The starting design is a 75-residue minibinder aimed at a polymer-forming cytoskeletal protein from a Leptospiraceae bacterium, or possibly one domain of that protein. Every structure and every effect on binding described here comes from computation, not measurement.

Target: MYESKKFTKLGKSLTISDNQITVDEDLFIDCNVNASRIEANNKTIVIGENATVTGEIHGRVVQIIGKLTGNVNADHLIQIEETAELHGDVAAPLIKLASRCRFYGQINYT

Starting design: GKPVEILSPEQTPEQVLSHLMAQMMQAKQEYGGKVKLEFEVEEGVSKEIIRAVVEYLEKNLPEQKEAIEQLKKYL

Backbone model:
Amino acid sequence: MYESKKFTKLGKSLTISDNQITVDEDLFIDCNVNASRIEANNKTIVIGENATVTGEIHGRVVQIIGKLTGNVNADHLIQIEETAELHGDVAAPLIKLASRCRFYGQINYT
Amino acid sequence: GKPVEILSPEQTPEQVLSHLMAQMMQAKQEYGGKVKLEFEVEEGVSKEIIRAVVEYLEKNLPEQKEAIEQLKKYL
Repeated sequence: MYESKKFTKLGKSLTISDNQITVDEDLFIDCNVNASRIEANNKTIVIGENATVTGEIHGRVVQIIGKLTGNVNADHLIQIEETAELHGDVAAPLIKLASRCRFYGQINYT
Repeated sequence: GKPVEILSPEQTPEQVLSHLMAQMMQAKQEYGGKVKLEFEVEEGVSKEIIRAVVEYLEKNLPEQKEAIEQLKKYL
């Protein structure tokens, strides 16, 4: 009955236009994506362990397990996991860095 | 837990210190301040970065004696 967070699903809330992706649901990305912007309106974005993503990321919560190039803005929390590699700046009220994470950017608490 | 900070030649001293500060605030909240820091130093890391970390640890976290001794070997 419940959907796994290890899938990428195209639903009614998804909009793809001019290299931008917008959804109104939780988004789990576990594949390679090259976009200008990926936005989950008031939802969670997970960059999975098998993902290499390029683009500007915006959500309520952003969890980074895989590889991301681009800046991250979260309305609540950014969590950078130990397997992560992030090139870009992060901005959120709460930012958590895991042991051994590879983060190359500035931290901006909002 | 046992936080490990990777020091890389791509970082600036400002980035390294801000990440270390964030890690320590986080560790104190999660583990009650009984945290042993470890560092992995990548090839090509400048002595400026190493010195900045050692100075921060000696001033703010002198109990991290093993980490301080480890890093001083790179100076």

The binder's first strand lies against a target loop, where Val4 makes backbone hydrogen bonds to the target's Ser99 and Arg100. Nearby, the binder's Glu40 and Glu42 form salt bridges with the target's Arg100 and Arg102, and its Glu10 and Gln11 rest on the target's Tyr104. Its first helix runs across the target's Lys96, Leu97, Phe103, Gly105 and Ile107. Each step mutates the binder and is compared with the running best, initially this design.

Step 1. Loop residue Glu10 rests on the target's Tyr104, and Glu40, in the second strand, pairs with the target's Arg100. What follows from glutamine in place of Glu10 and serine in place of Glu40?

Result: The pair is expected to reduce affinity, and the variant cannot be placed reliably. Serine is short and neutral, so a lost salt bridge may contribute.

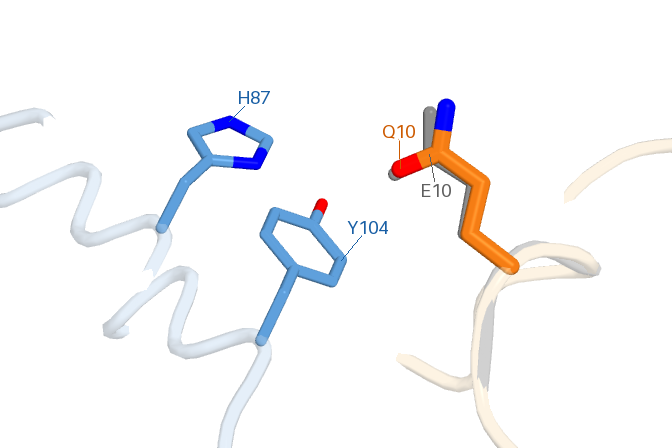
Glutamine at binder position 10 (orange), overlaid on the earlier pose with the old side chain (gray), near the target's His87 and Tyr104 (blue). Here and below, any dashes link polar atoms that lie close in one sampled model; a bond that most other predictions lack is treated as absent in the text.

Step 2. Ser8, in a loop, grazes the target's Arg102 and Tyr104. Helix residue Gln26 lies against the target's Lys96 and hydrogen-bonds to its Leu97 backbone. How does the design fare with threonine in place of Ser8 and methionine in place of Gln26?

Result: It is a poorer predicted binder, with an uncertain pose. Methionine lacks glutamine's hydrogen-bonding amide, which is one possible cause.

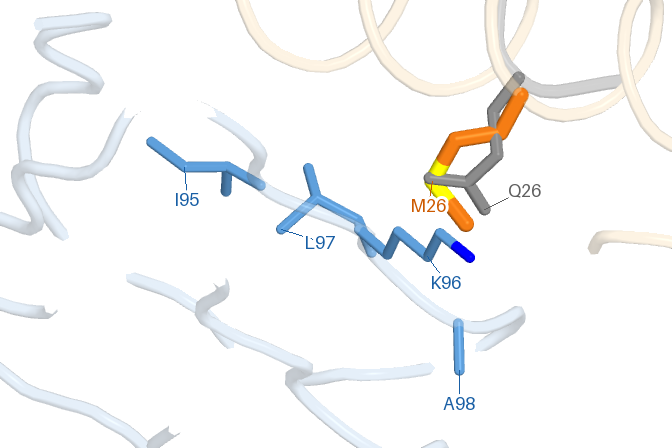
Methionine at position 26, overlaid on the earlier pose, near the target's Lys96 and Leu97.

Step 3. Val4 bonds through its backbone to the target's Ser99 and Arg100, while loop residue Glu42 pairs with the target's Arg102. What about leucine in place of Val4 and alanine in place of Glu42?

Result: The variant is predicted to bind more weakly, and no dependable pose emerges. Alanine cannot form the salt bridge, and leucine generally suits a strand less well than valine. Either could matter.

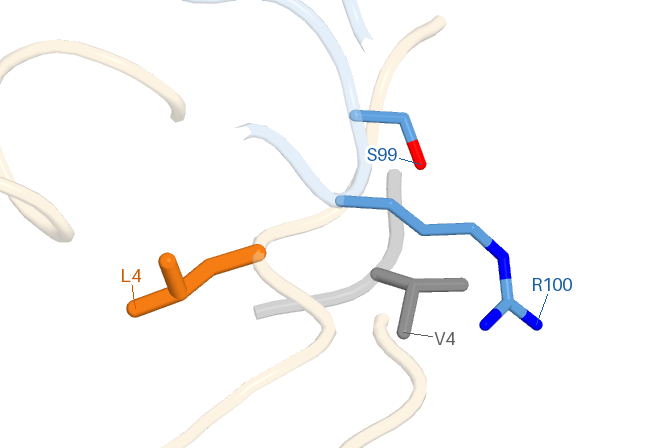
Leucine at position 4, overlaid on the earlier pose, beside the target's Ser99 and Arg100.

Step 4. Glu10 touches the target's Tyr104, and Glu40 its Arg100. What is the effect of lysine in place of Glu10 and glycine in place of Glu40?

Result: This is computed to be unfavorable, with the binder's position unresolved. Glycine gives up the charge pair and may loosen the strand, although lysine's part is unknown.

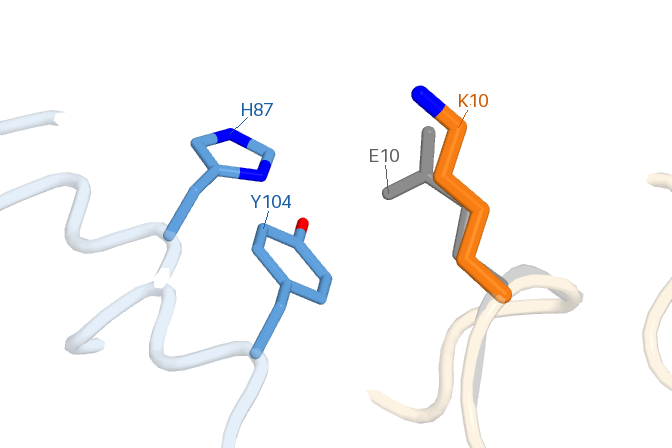
Lysine at position 10, overlaid on the earlier pose, near the target's His87 and Tyr104.

Step 5. Val4 and Glu40 both meet the target's Arg100, one through backbone bonding and packing, the other through charge. What happens with phenylalanine in place of Val4 and arginine in place of Glu40?

Result: Binding is predicted to be weaker, and the contacts cannot be trusted. Arginine facing arginine would plausibly turn attraction into repulsion.

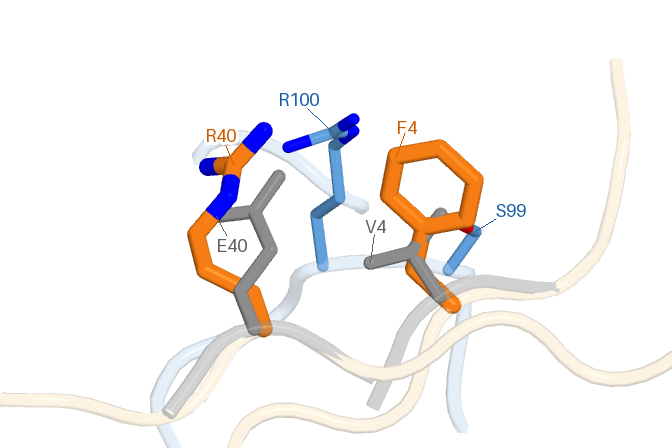
Phenylalanine at position 4 and arginine at 40, overlaid on the earlier pose, by the target's Ser99 and Arg100.

Step 6. Ser8 brushes the target's Arg102 and Tyr104, and Glu42 forms a salt bridge with that arginine. What comes of phenylalanine in place of Ser8 and aspartate in place of Glu42?

Result: The mutations are expected to reduce affinity and leave the pose in doubt. Aspartate keeps the charge but may not reach far enough, or the new ring may crowd the loop.

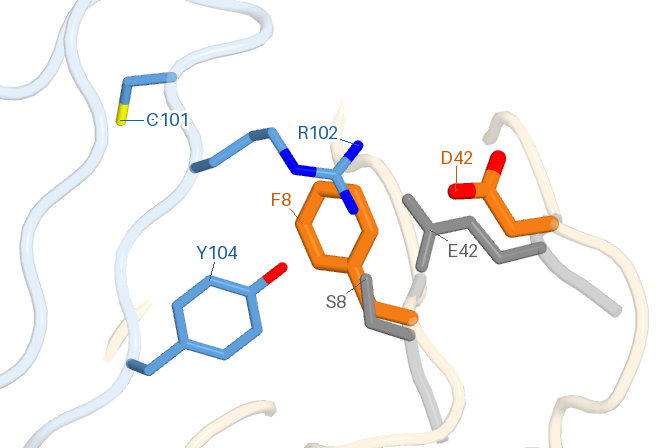
Phenylalanine at position 8 and aspartate at 42, with the target's Arg102 and Tyr104.

Step 7. Loop residue Gln11 lies on the target's Tyr104. Helix residue Gln23 contacts the target's Leu97 and hydrogen-bonds to its Ala98 backbone. How do arginine in place of Gln11 and leucine in place of Gln23 compare?

Result: They give a poorer predicted binder that lacks a convincing pose. Extra positive charge may sit badly near the target's arginines, but this is tentative. The starting design remains the running best.

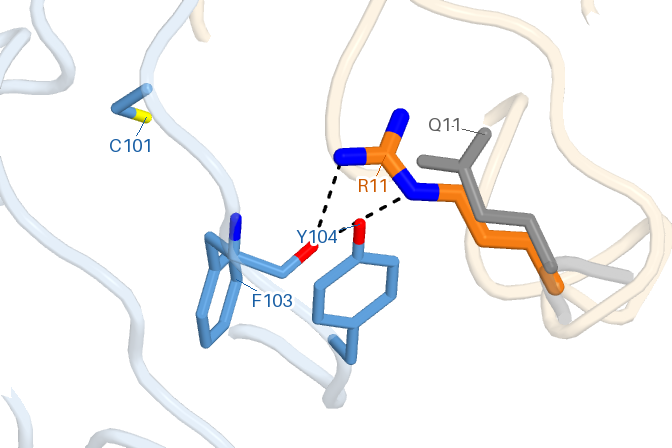
Arginine at position 11, near the target's Phe103 and Tyr104.

Step 8. Val16, in the first helix, has no lasting target contact, while Gln23 meets the target's Leu97 and Ala98. What follows from alanine in place of Val16 and leucine in place of Gln23?

Result: The variant is predicted to bind more tightly and becomes the running best, carrying both mutations forward. Ala16 stays clear of the target, and Leu23 only grazes the target's Leu97, giving up the hydrogen bond. Elsewhere, the binder's Ser18 gains a hydrogen bond to the target's Ile107 backbone and its Met25 settles on the target's Tyr109, although its Glu10 nears the target's like-charged Glu85. The helix may have shifted into a better fit. Since step 7 also had Leu23, the difference lies in adding Ala16, keeping Gln11, or both.

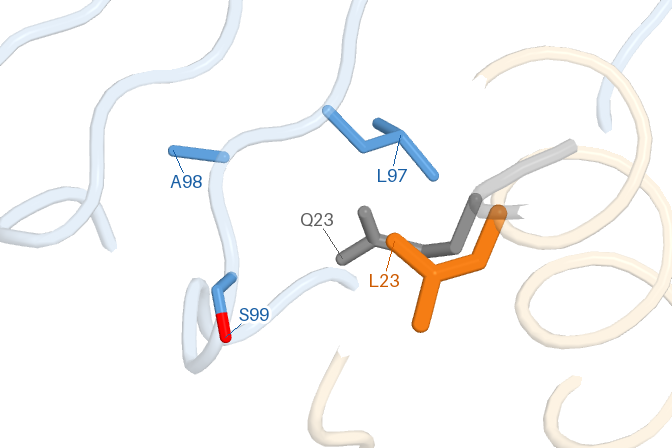
Leucine at position 23, near the target's Leu97, Ala98 and Ser99.

Step 9. Pro3, just before the first strand, skims the target's Ser99, and helix residue Gln15 lies against the target's Gly105. What about leucine in place of Pro3 and asparagine in place of Gln15?

Result: The pair is expected to reduce affinity sharply, and no reliable complex is modelled. Losing proline's rigidity could unsettle the neighboring strand, but the mutations are not tested separately.

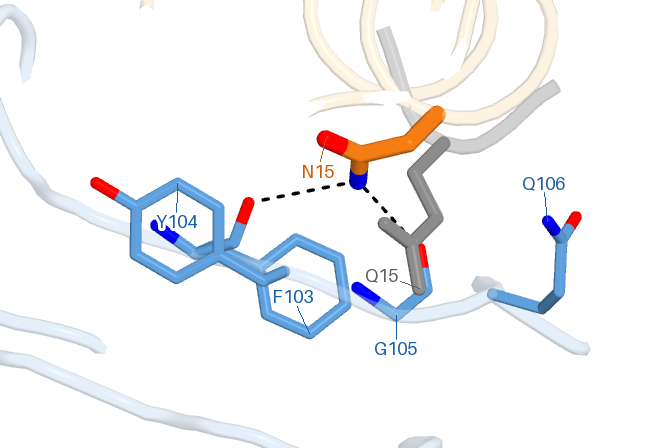
Asparagine at position 15, near the target's Gly105 and Gln106.

Step 10. Pro3 lightly touches the target's Ser99, and Gln11 rests on its Tyr104. What happens with leucine in place of Pro3 and arginine in place of Gln11?

Result: This is a much poorer predicted binder, of uncertain placement. Each mutation has appeared in an earlier setback, so either could be responsible.

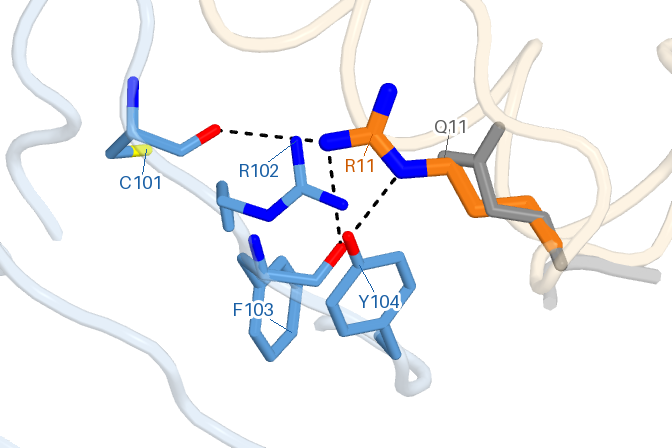
Arginine at position 11, near the target's Arg102, Phe103 and Tyr104.

Step 11. In the running best, Ser8 sits against the target's Tyr104 and Gln15 against its Gly105. What is the effect of proline in place of Ser8 and asparagine in place of Gln15?

Result: The combination is computed to be strongly unfavorable. With no trustworthy pose, the contacts offer no explanation.

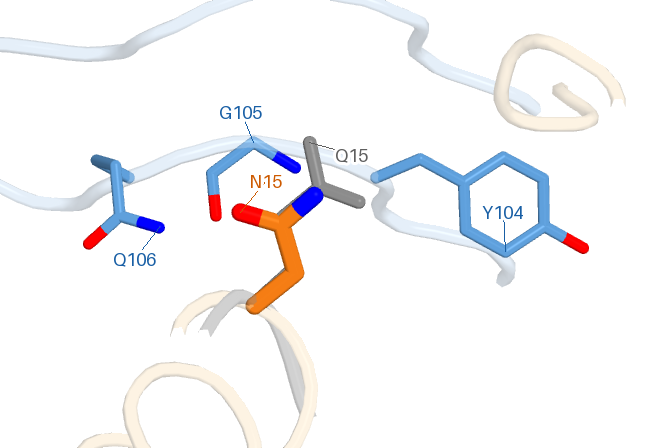
Asparagine at position 15, overlaid on the earlier pose, by the target's Tyr104, Gly105 and Gln106.

Step 12. Pro3 and Ser8 flank the first strand, touching the target's Ser99 and Tyr104 respectively. How does the design fare with leucine in place of Pro3 and proline in place of Ser8?

Result: It is predicted to bind far more weakly, with no clear pose. Leu3 recurs among the large losses, which casts suspicion on it.

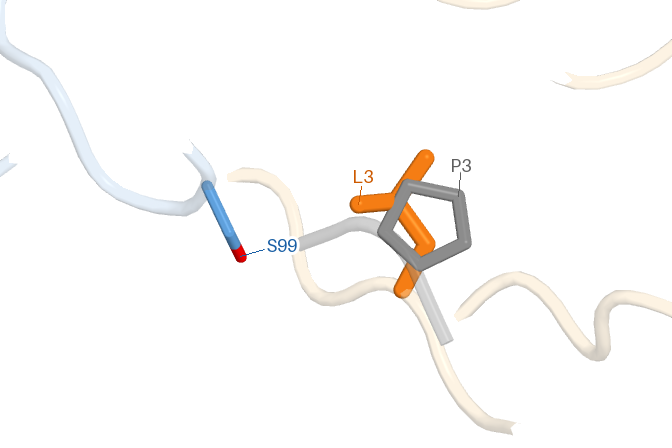
Leucine at position 3, overlaid on the earlier pose, beside the target's Ser99.

Step 13. Ser8 contacts the target's Tyr104. Helix residue Ser18 lies on the target's Gln106 and hydrogen-bonds to its Ile107 backbone. What comes of leucine in place of Ser8 and tyrosine in place of Ser18?

Result: A large drop in affinity is expected, and the binder cannot be positioned with confidence. Tyrosine probably cannot reproduce serine's close approach to the backbone, and leucine adds bulk too.

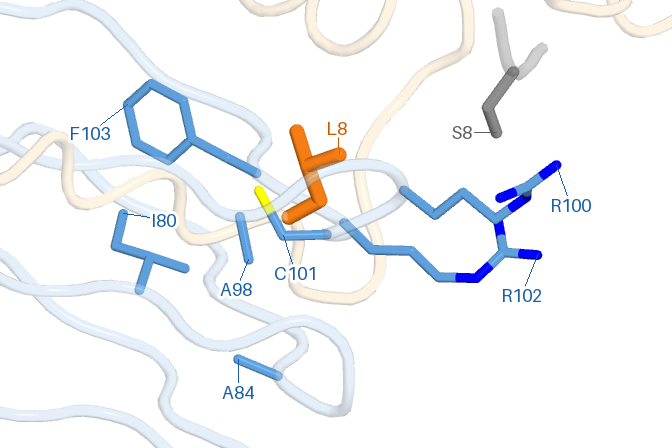
Leucine at position 8, overlaid on the earlier pose, with target residues including Arg100, Arg102 and Phe103.

Step 14. Ser8 and Gln15 rest on the target's Tyr104 and Gly105 respectively. What about tyrosine in place of Ser8 and leucine in place of Gln15?

Result: Predicted binding is much weaker, and the pose is unreliable. Position 8 may lack room for a ring, or a nonpolar side chain may suit the backbone around the target's Gly105 poorly.

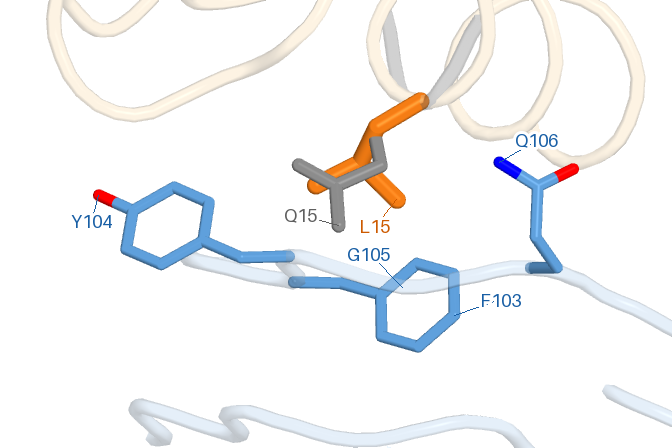
Leucine at position 15, overlaid on the earlier pose, near the target's Tyr104, Gly105 and Gln106.

Step 15. Val4 bonds to the target's Ser99 and Arg100, and Glu40 pairs with that arginine. What follows from glutamine in place of Val4 and tyrosine in place of Glu40?

Result: The variant is a poorer predicted binder. Gln4 keeps the backbone bonds and lies against both target residues. Tyr40 hydrogen-bonds to and leans on the target's Arg100, while the binder's His19 loses contact with the target's Leu97. A neutral hydrogen bond may be an inadequate substitute for the salt bridge.

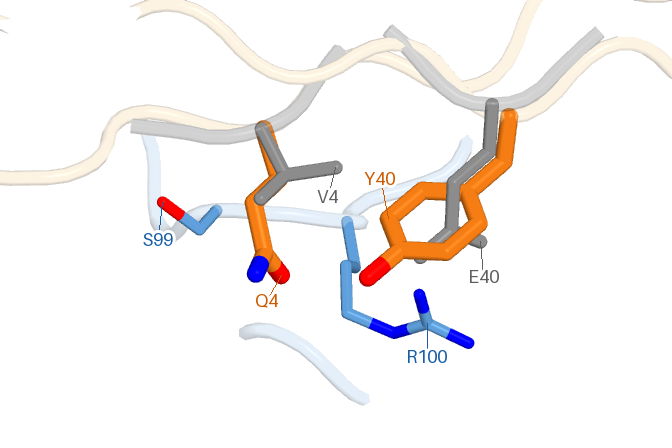
Glutamine at position 4 and tyrosine at 40, with the target's Ser99 and Arg100.

Step 16. Pro3 grazes the target's Ser99, while Glu66, in the third helix, makes no regular target contact. What happens with leucine in place of Pro3 and lysine in place of Glu66?

Result: The pair is computed to be highly unfavorable, with no settled pose. Because position 66 is off the interface, the loss of Pro3 seems the likelier cause.

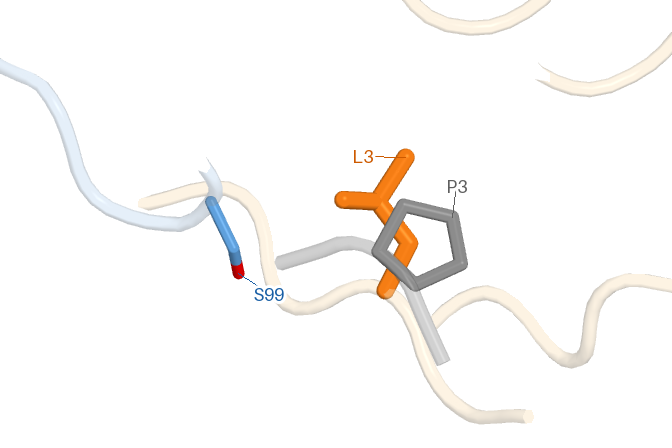
Leucine at position 3, overlaid on the earlier pose, next to the target's Ser99.

Step 17. Val4 holds the target's Ser99 and Arg100, and Glu42 its Arg102. What is the effect of tryptophan in place of Val4 and tryptophan in place of Glu42?

Result: This variant is predicted to bind much more weakly, and its placement is doubtful. The large rings may obstruct the backbone pairing, and the charge partner of the target's Arg102 is gone.

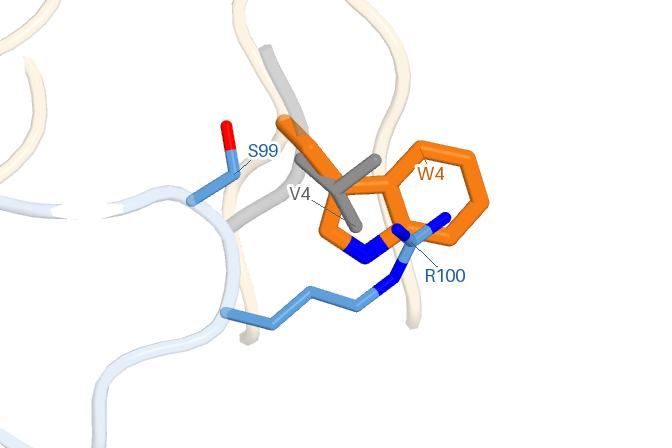
Tryptophan at position 4, beside the target's Ser99 and Arg100.

Step 18. Glu5, in the first strand, has no persistent target contact, and Gln15 lies on the target's Gly105. How do methionine in place of Glu5 and asparagine in place of Gln15 compare?

Result: They are expected to enhance affinity greatly, and both enter the running best. Asn15 still touches the target's Gly105 and adds a hydrogen bond to its Gln106, perhaps because the shorter amide is better positioned. Met5 stays off the target but might stabilize the binder's strand. Asn15 also appeared in the losses of steps 9 and 11, so it cannot take the credit alone.

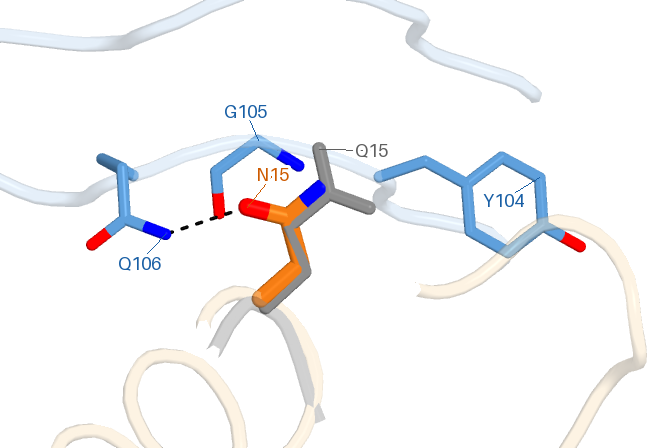
Asparagine at position 15, with the target's Tyr104, Gly105 and Gln106.

Step 19. Ser8 rests on the target's Tyr104, while helix residue Gln29 and loop residue Leu61 have no sustained target contact. What comes of proline in place of Ser8, glutamate in place of Gln29 and phenylalanine in place of Leu61?

Result: This is a better predicted binder, and all three mutations are kept. Pro8 lies on the target's Tyr104, while Glu29 and Phe61 stay off the target. The binder's Glu10 gains a hydrogen bond to that tyrosine and its Gln11 one to the target's Phe103 backbone, though its Gln26 no longer leans on the target's Lys96. Proline may brace the loop, but given steps 11 and 12, any benefit apparently depends on the surrounding sequence.

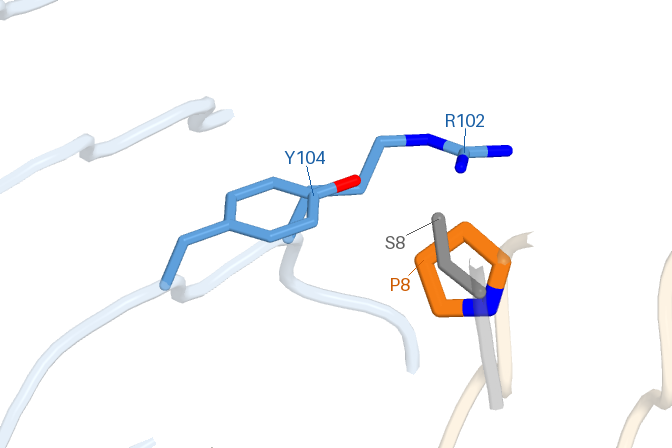
Proline at position 8, with the target's Arg102 and Tyr104.

The step 19 design is the best overall. It is predicted to bind far more tightly than the starting design, through a confidently modelled interface.

Final design: GKPVMILPPEQTPENALSHLMALMMQAKEEYGGKVKLEFEVEEGVSKEIIRAVVEYLEKNFPEQKEAIEQLKKYL

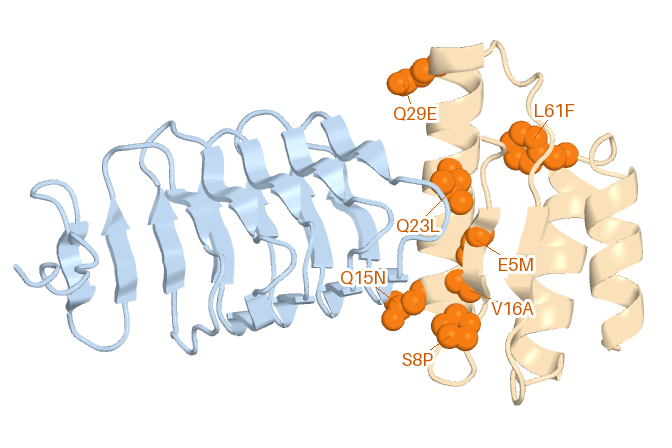
The final complex, with the target in pale blue, the binder in pale orange and the side chains that differ from the start as orange spheres.

The predictions favor a binder that pairs its backbone with the target's Ser99 and Arg100, using valine at position 4 and the preceding proline, while Ile6 rests on the target's Arg100 and Arg102. Those arginines appear to want glutamates at binder positions 40 and 42. Around the target's Tyr104 and Phe103, the favored loop has a compact Pro8 and hydrogen-bonding side chains at 10 and 11.

Along the binder's helix, the predictions favor small polar residues, Asn15 and Ser18, bonding to the target's Gln106 and Ile107, with Gln26 bonding to the target's Leu97 backbone. His19, Leu23 and Met25 cover the target's Phe103, Leu97 and Tyr109 respectively. Met5, Ala16, Glu29 and Phe61 accompany the predicted gains without steady target contacts.

The predictions argue against leucine at 3, arginine at 11, bulky side chains at 4, 8 or 18, and replacing either salt-bridging glutamate. Mutations always came in groups, so these preferences are inferences, and a residue that fares badly in one combination may do well in another.